# An antibody Fv against the toxin CcdB

The starting design was an antibody Fv modelled on a loop-rich face of the bacterial toxin CcdB. All structures and binding effects described here were predicted by computation, and none was measured in a laboratory.

Target sequence: MSRLNVFKNPDGAGYLLDVQADLLDHLNTRVVVPLLPLNDAPLPAKTLNPVFELEGESVAMVTQFLAAVPASLLRTPVTTLEARRGDITAALDLLFHGF

Starting design: VH: EVQLVESGGGLVQPGGSLRLSCAASGFILSDFNINWVRQAPGKGLEWVGEISRKLAGSTTHYAESVKGRFTISRDDSKNSLYLQMNSLKTEDTAVYYCARLRNPVFSGGEPDYPKSPWGQGTTVTVSS VL: DIVMTQTPLSLSVTPGQPASISCKSSQSLVKFFGKSSLNWVLQKPGQSPQRLIYEASTRDSGVPDRFSGSGSGTDFTLKISRVEAEDVGVYYCMQTKKGATFGQGTKLEIK

Structure prediction before any mutation:
């Protein structure tokens, strides 16, 4: 399990972005953020909800709807968003620290 | 106040055409998925079609009963939605509503967002 | 296409008594995080429809708490704990997972 891996949502549209630190890989849960197709997402706020291109589709990171899921739901990642680490960190910092 | 107001209904002969309008006030229409729904006299509600929000590409989807005959479009500068109805049939006789049937996931109960708005409807009668 | 089936199609209820309406979909309506894209809509006599419940169980703003929705996936229920005269009208379940589809409607009347 690695931070910033992206998994398909097993029961619907969109993806799950793993935002939990690698140090915590032994826990049986992971904190994820939904990556929702733009048609289904709330209107993206500039810093809070960055937009990514995944598998030819634009998705928004809906940071304010993070959730814990069983680690067993996160099987095979479809990709990683390591290249966008800065945008993801900024979104999480905004959520938790506010600026 | 969030409002949708339909217009353009009337009497038309089978095979004719008619264009309905839906004007939005109190919100930006292109930020939402907007739908046409119809109700034949004494019958239930029937979904006609949808145009997706602008940021999702403004794609359109239609009920099978109207596909190929009806076209939904939006004019962002007028905050208005249109339903072009061609090759009209008697079974197209109904009150036509424009409505915001769904919101983005997790946003339908926001305090600043009143109910899922429906217009008052406009009546289309298709008869000889 | 997702087919929505309501039962019963008609209810006659004494004021103050409970009412229950069932809605079944031909496909799962789960969309995100176990949330079902199922809505309940009321059309009062002579009025435009109005949404009461979205995401199967969440009441819209201003809807009395005597209205409650439950269910997930394919089976859903709308309950009215104490029917009042103002509750008369036709109730529709409506899916919004793929386009939209309405149930046949349930007409609620006062005995």

Residues are numbered sequentially along each chain. Target Asp40 lay between the two antibody chains, forming salt bridges with heavy-chain Arg102 and light-chain Lys31. Heavy-chain CDR-H2 sat against target Leu38 and Asn39, while CDR-H3 reached across to target Phe65. Light-chain Phe32 and Phe33 covered a largely nonpolar target patch that included Pro34, Leu36 and Pro37.

## CDR-H3 and the light-chain loops

Candidate 1 carried heavy-chain Val105→Trp + light-chain Lys97→Tyr. The valine had packed against target Leu36 and Asp40 and shared a backbone hydrogen bond with Asp40, whereas the lysine had no lasting contact. The pair was predicted to be helpful and became the current lead. The tryptophan kept the backbone bond and rested on target Pro42 and Phe65, and the tyrosine grazed target Gly12. Aromatic packing may have contributed, but neither edit was tested alone.

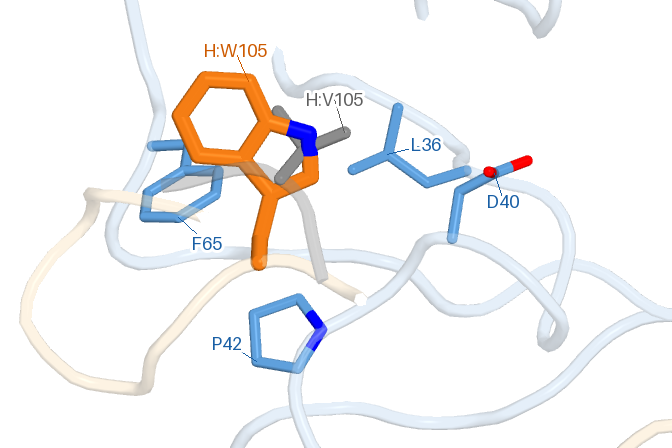
Heavy-chain Val105→Trp, with the old side chain gray, the new one orange, and target Leu36, Asp40, Pro42 and Phe65 blue. Only one of the repeated predictions is pictured each time, with dashes for its possible hydrogen bonds; some don't hold up in repeat predictions, and the text doesn't count them.

Candidate 2 combined heavy-chain Trp105→Pro + heavy-chain Gly109→Asn + light-chain Lys31→Arg. The tryptophan had the contacts just described, the glycine brushed target Phe65, and the lysine engaged target Asn9, Ala13 and Asp40. The result was a predicted loss. The asparagine packed against Phe65 and the arginine kept the salt bridge, though not the bond to Asn9, while the proline hardly reached Asp40. Proline has no backbone NH to donate, so the missing hydrogen bond to Asp40 was a plausible cause.

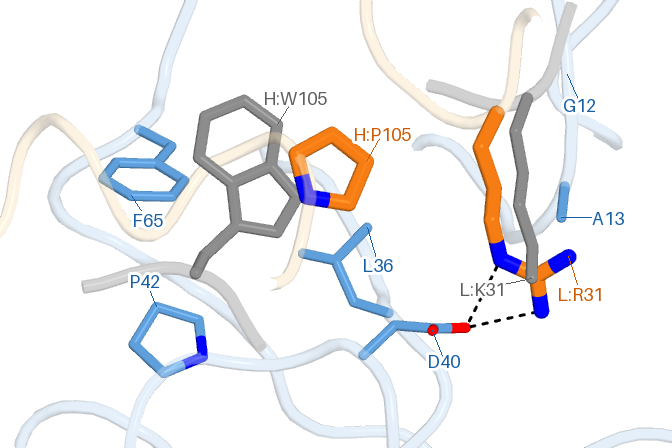
Light-chain Lys31→Arg and heavy-chain Trp105→Pro near target Ala13, Asp40, Pro42 and Phe65.

In candidate 3, heavy-chain Gly109→Ile + light-chain Phe32→His replaced the glycine near target Phe65 and a ring lying against target Ala13, Leu36, Pro37 and Asp40. This was predicted to be very harmful. The Fv could not be placed reliably, leaving its new contacts unknown. The more polar histidine may have suited the patch poorly, or isoleucine may have restricted the loop.

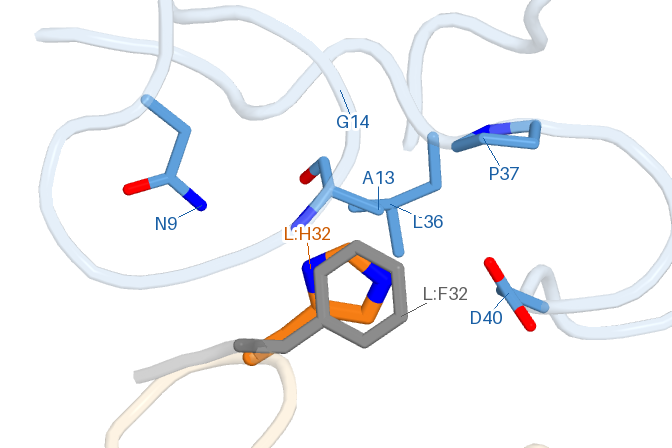
Light-chain Phe32→His among target Ala13, Leu36, Pro37 and Asp40.

## The heavy-chain loops around target Asn39

Candidate 4 contained heavy-chain Arg53→Val + heavy-chain Leu55→Val + light-chain Tyr97→Asn. The arginine had hydrogen-bonded to the backbone of target Leu38 and Ala41 and packed against Asn39. The leucine had met target Leu38 and Pro44, and the tyrosine had skimmed target Gly12. A large predicted loss followed, with no dependable model of the complex. A valine side chain cannot replace arginine's hydrogen bonds, which made position 53 a likely contributor.

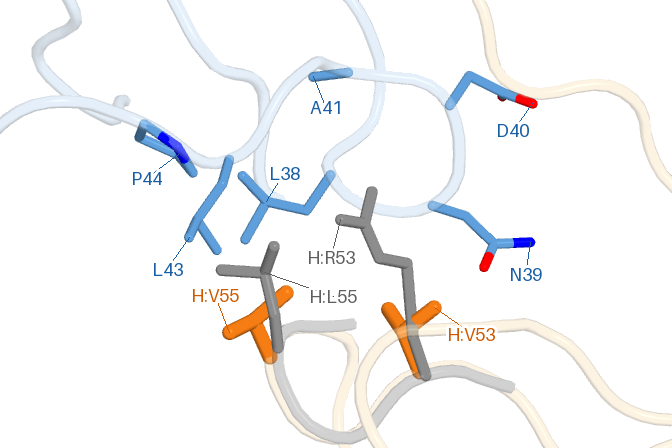
Heavy-chain Arg53→Val + Leu55→Val, overlaid on the lead's pose beside target Leu38, Asn39, Ala41 and Pro44.

Heavy-chain Ser52→Val + Ala56→Val made up candidate 5. The serine had lightly touched target Asn39, and the alanine had nestled against target Leu38 and Asn39. Together the edits were predicted to be severely harmful, and the binding geometry was left uncertain. Branched side chains may have needed more room than this part of the loop offered.

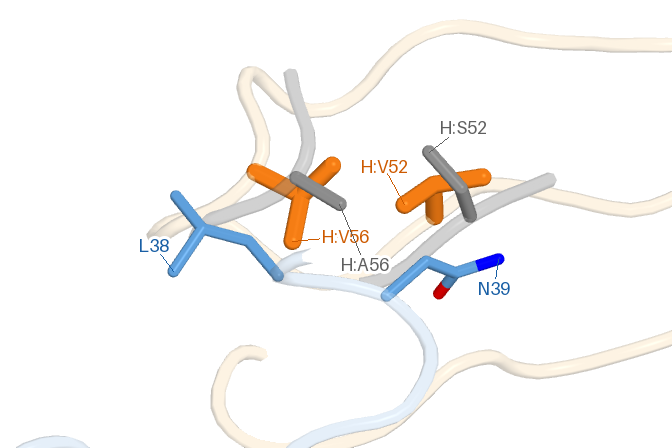
Heavy-chain Ser52→Val + Ala56→Val next to target Leu38 and Asn39.

Candidate 6 had one edit, heavy-chain Asn33→Gln, at a residue hydrogen-bonded to target Asn39. It gave a predicted gain and took over as the current lead. Glutamine preserved the bond, and the backbone of heavy-chain Arg53 now also bonded to Asn39, although heavy-chain Leu55 left target Pro44. The longer amide perhaps let the neighbouring loop settle more favorably.

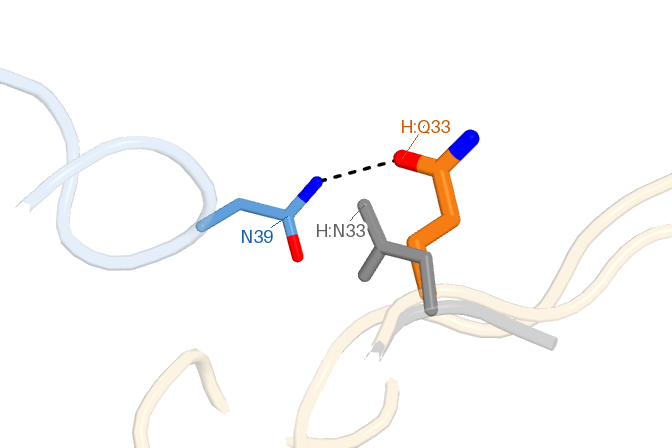
Heavy-chain Asn33→Gln beside target Asn39.

## Target Asp40 and its neighbours

Candidate 7 joined heavy-chain Ser52→Asp + heavy-chain Arg102→Lys + light-chain Phe33→Trp. The serine had grazed target Asn39, the arginine had paired with target Asp40, and the phenylalanine had rested on target Phe65. The predicted loss was large, and no trustworthy pose emerged. Lysine retains the charge but lacks arginine's forked hydrogen-bonding group, although the added acid or the bulkier ring could equally have been responsible.

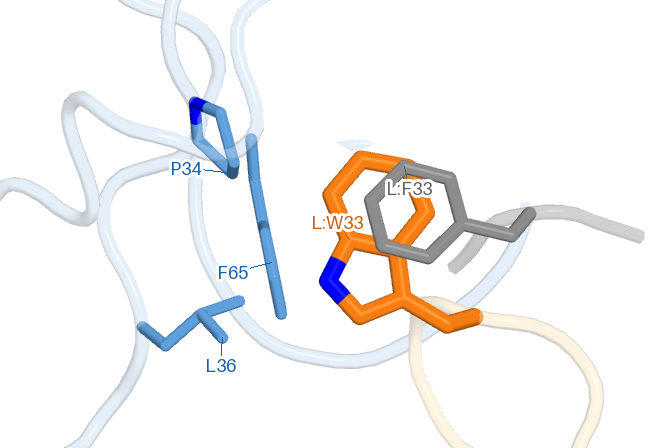
Light-chain Phe33→Trp with target Pro34, Leu36 and Phe65.

Candidate 8, heavy-chain Arg53→Thr + heavy-chain Arg102→Asn + light-chain Lys31→His, changed the arginine that held the target backbone and the salt-bridge partners of target Asp40. It was predicted to be strongly harmful. Its contacts could not be assigned, but removing so much positive charge around an aspartate probably undid the polar centre of the interface.

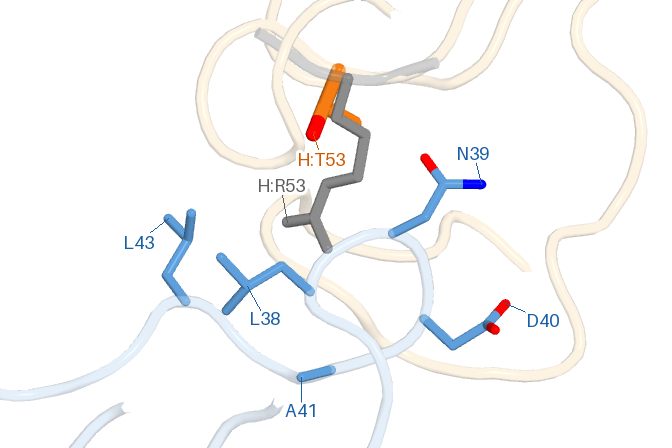
Heavy-chain Arg53→Thr, superimposed on the lead's pose near target Leu38, Asn39, Asp40 and Ala41.

Candidate 9 introduced heavy-chain Gln33→Leu + Leu55→Val + Phe106→Pro. The glutamine had bonded to target Asn39, the leucine had packed against target Leu38, and the phenylalanine had only brushed target Pro42 and Phe65. Predicted to be helpful, the combination became the current lead. Heavy-chain Leu33 just reached Asn39, heavy-chain Val55 met target Leu43, and heavy-chain Pro106 grazed Pro42. Heavy-chain Ser107 also gained a hydrogen bond to the backbone of Leu43. Closer engagement of Leu43 may have outweighed the lost bond to Asn39, but no single edit could be credited.

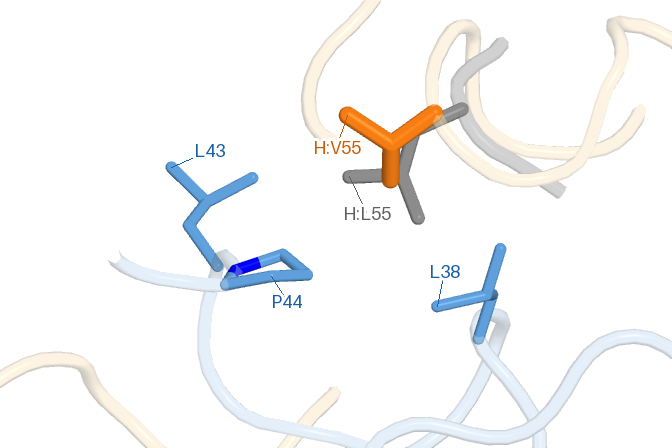
Heavy-chain Leu55→Val near target Leu38, Leu43 and Pro44.

In candidate 10, heavy-chain Pro104→Ala replaced a ring that lay against target Asp40. This brought a large predicted loss. The alanine made no stable contact, and the hydrogen bonds from heavy-chain Trp105 to Asp40 and from heavy-chain Ser107 to target Leu43 disappeared, despite some new packing elsewhere. Proline had probably held CDR-H3 in the shape those bonds required.

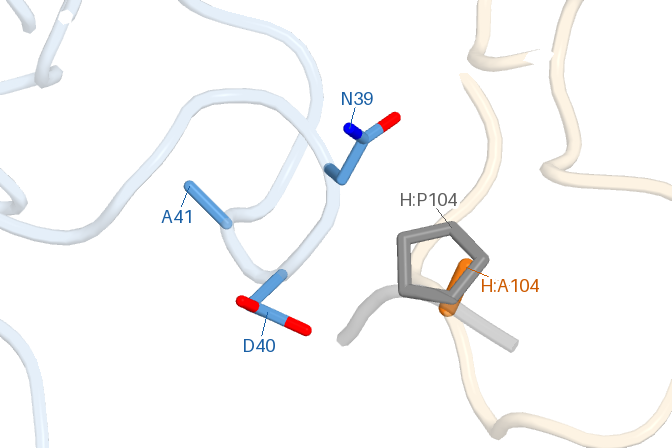
Heavy-chain Pro104→Ala beside target Asn39, Asp40 and Ala41.

## CDR-H2 against target Leu38

Candidate 11 carried heavy-chain Ala56→Arg, where a methyl group had met target Leu38 and Asn39. The edit was predicted to be very harmful, and the Fv had no reliable placement. Crowding was the simplest explanation, consistent with the valine in candidate 5.

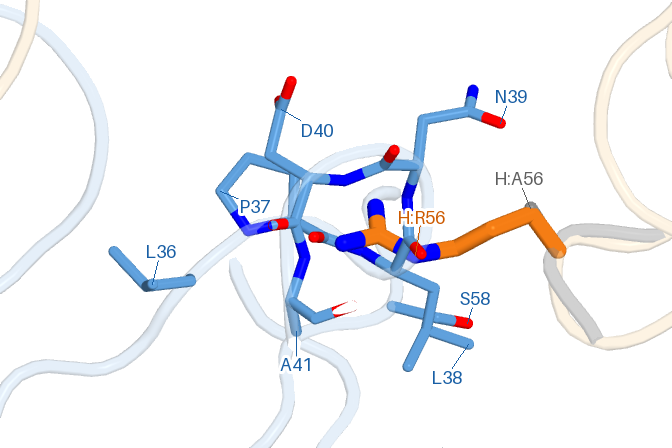
Heavy-chain Ala56→Arg, overlaid on the lead's pose near target Leu36 through Ala41 and Ser58.

Candidate 12 paired heavy-chain Arg53→Tyr + light-chain Phe32→Leu. The arginine had bonded to target Leu38, Asn39 and Ala41, and the phenylalanine had covered target Ala13, Leu36, Pro37 and Asp40. The outcome was a large predicted loss with an unresolved binding mode. Tyrosine was unlikely to reproduce arginine's hydrogen bonds, and leucine lacks a flat ring, so either edit could have mattered.

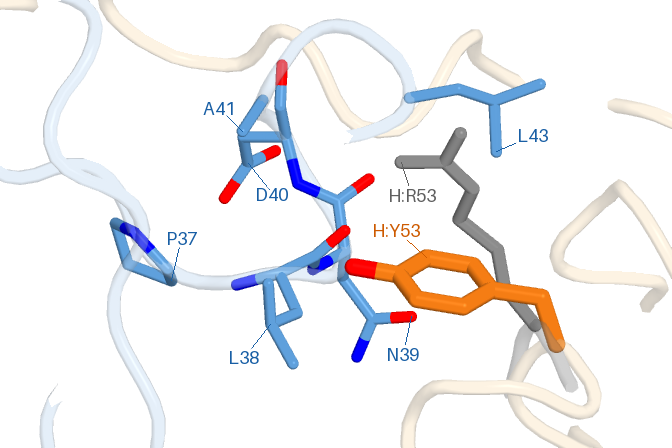
Heavy-chain Arg53→Tyr, laid onto the lead's pose beside target Leu38, Asn39 and Ala41.

## Along CDR-H3

Heavy-chain Tyr113→Glu, in candidate 13, changed a residue with no persistent target contact. It was predicted to be harmless but no better, so the current lead stayed. The glutamate likewise made no steady contact, although heavy-chain Leu33 now packed against target Asn39. Position 113 apparently lay too far from the target for its charge to matter much.

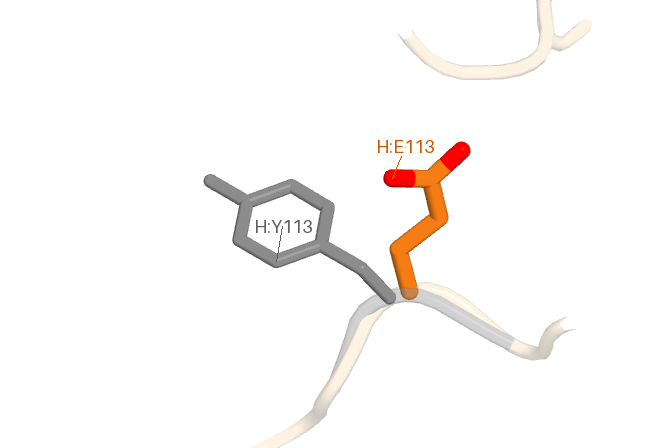
Heavy-chain Tyr113→Glu, with no target residue near enough to be drawn.

Candidate 14 comprised heavy-chain Trp105→Pro + heavy-chain Tyr113→Asp + light-chain Lys31→Arg. The tryptophan had engaged target Asp40, Pro42 and Phe65, the tyrosine had no steady partner, and the lysine had held target Ala13 and Asp40. The set was predicted to be harmful. Proline packed against target Ala41, Pro42 and Phe65 but lacked the backbone bond, the arginine kept only the salt bridge, and the new aspartate stayed clear of the target. Lost backbone bonds again offered a reason, though the proline and arginine edits were never tested apart.

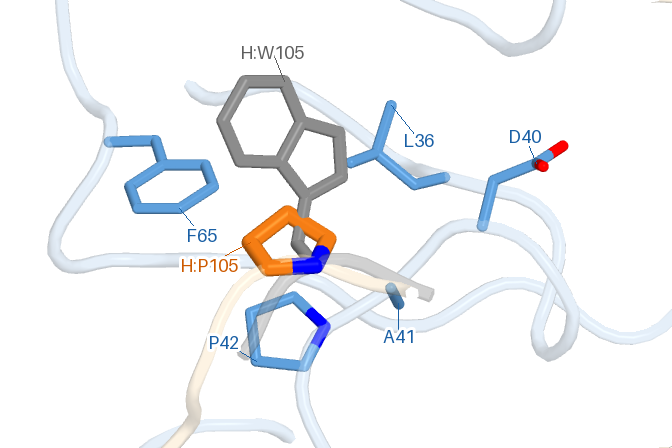
Heavy-chain Trp105→Pro among target Asp40, Ala41, Pro42 and Phe65.

Candidate 15 bore heavy-chain Ala56→Tyr + Pro104→Ile + Pro106→Met. The alanine had sat against target Leu38 and Asn39, the first proline against target Asp40, and the second loosely by target Pro42. Here the predicted loss was large, and the complex could not be modelled with confidence. Crowding at position 56 and a reshaped loop at 104 would both fit the earlier single edits.

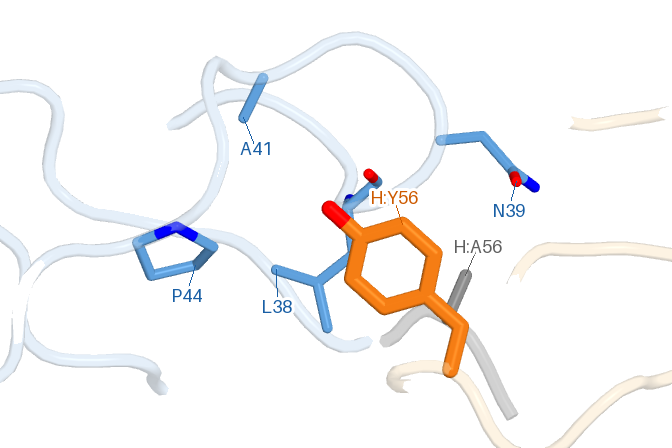
Heavy-chain Ala56→Tyr, superimposed on the lead's pose near target Leu38, Asn39, Ala41 and Pro44.

Candidate 16 combined heavy-chain Trp105→Val + Pro106→Gly + Asp112→Gly. The tryptophan had bonded to target Asp40 and covered target Pro42 and Phe65, the proline had skimmed Pro42, and the aspartate had no lasting contact. The edits were predicted to be harmless, without a gain, and were not carried forward. Valine kept the backbone bond and packed against target Leu36 and Phe65, heavy-chain Gly106 brushed Phe65, and heavy-chain Ser107 lost its bond to target Leu43. This suggested that the backbone bond at position 105 mattered more than side-chain size.

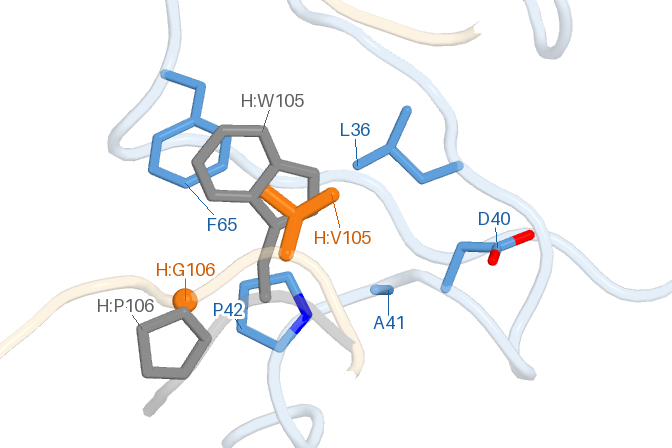
Heavy-chain Trp105→Val + Pro106→Gly near target Leu36, Asp40, Pro42 and Phe65.

## The whole interface

Candidate 9 was the best design overall, a large predicted gain over the start, with an interface modelled at moderate confidence. It differed from the start by heavy-chain Asn33→Leu + Leu55→Val + Val105→Trp + Phe106→Pro and light-chain Lys97→Tyr.

Final design: VH: EVQLVESGGGLVQPGGSLRLSCAASGFILSDFLINWVRQAPGKGLEWVGEISRKVAGSTTHYAESVKGRFTISRDDSKNSLYLQMNSLKTEDTAVYYCARLRNPWPSGGEPDYPKSPWGQGTTVTVSS VL: DIVMTQTPLSLSVTPGQPASISCKSSQSLVKFFGKSSLNWVLQKPGQSPQRLIYEASTRDSGVPDRFSGSGSGTDFTLKISRVEAEDVGVYYCMQTYKGATFGQGTKLEIK

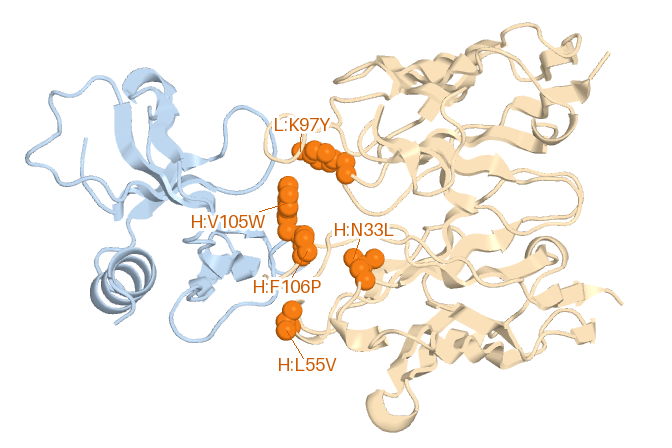
The final complex, with the target pale blue, the binder pale orange, and side chains that differ from the start as orange spheres.

The predictions favored a binder that gripped the target loop from Leu38 to Leu43. Heavy-chain Arg102 and light-chain Lys31 supplied positive charge at target Asp40, heavy-chain Arg53 bonded to the adjacent backbone, and light-chain Phe32 laid an aromatic ring over target Leu36 and Pro37. Every candidate that replaced one of these was a predicted loss, though always alongside other edits. Single edits gave more direct support to a small alanine at heavy-chain 56 and a rigid proline at heavy-chain 104.

At heavy-chain 105, the predictions favored a hydrophobic residue, tryptophan or valine, that could still share a backbone hydrogen bond with target Asp40. Heavy-chain 33, 55, 106 and 113 allowed more variety. The changes to avoid, on these predictions, were bulk at heavy-chain 56, loss of proline at 104, proline at 105, and removal of the charged and aromatic side chains around target Asp40.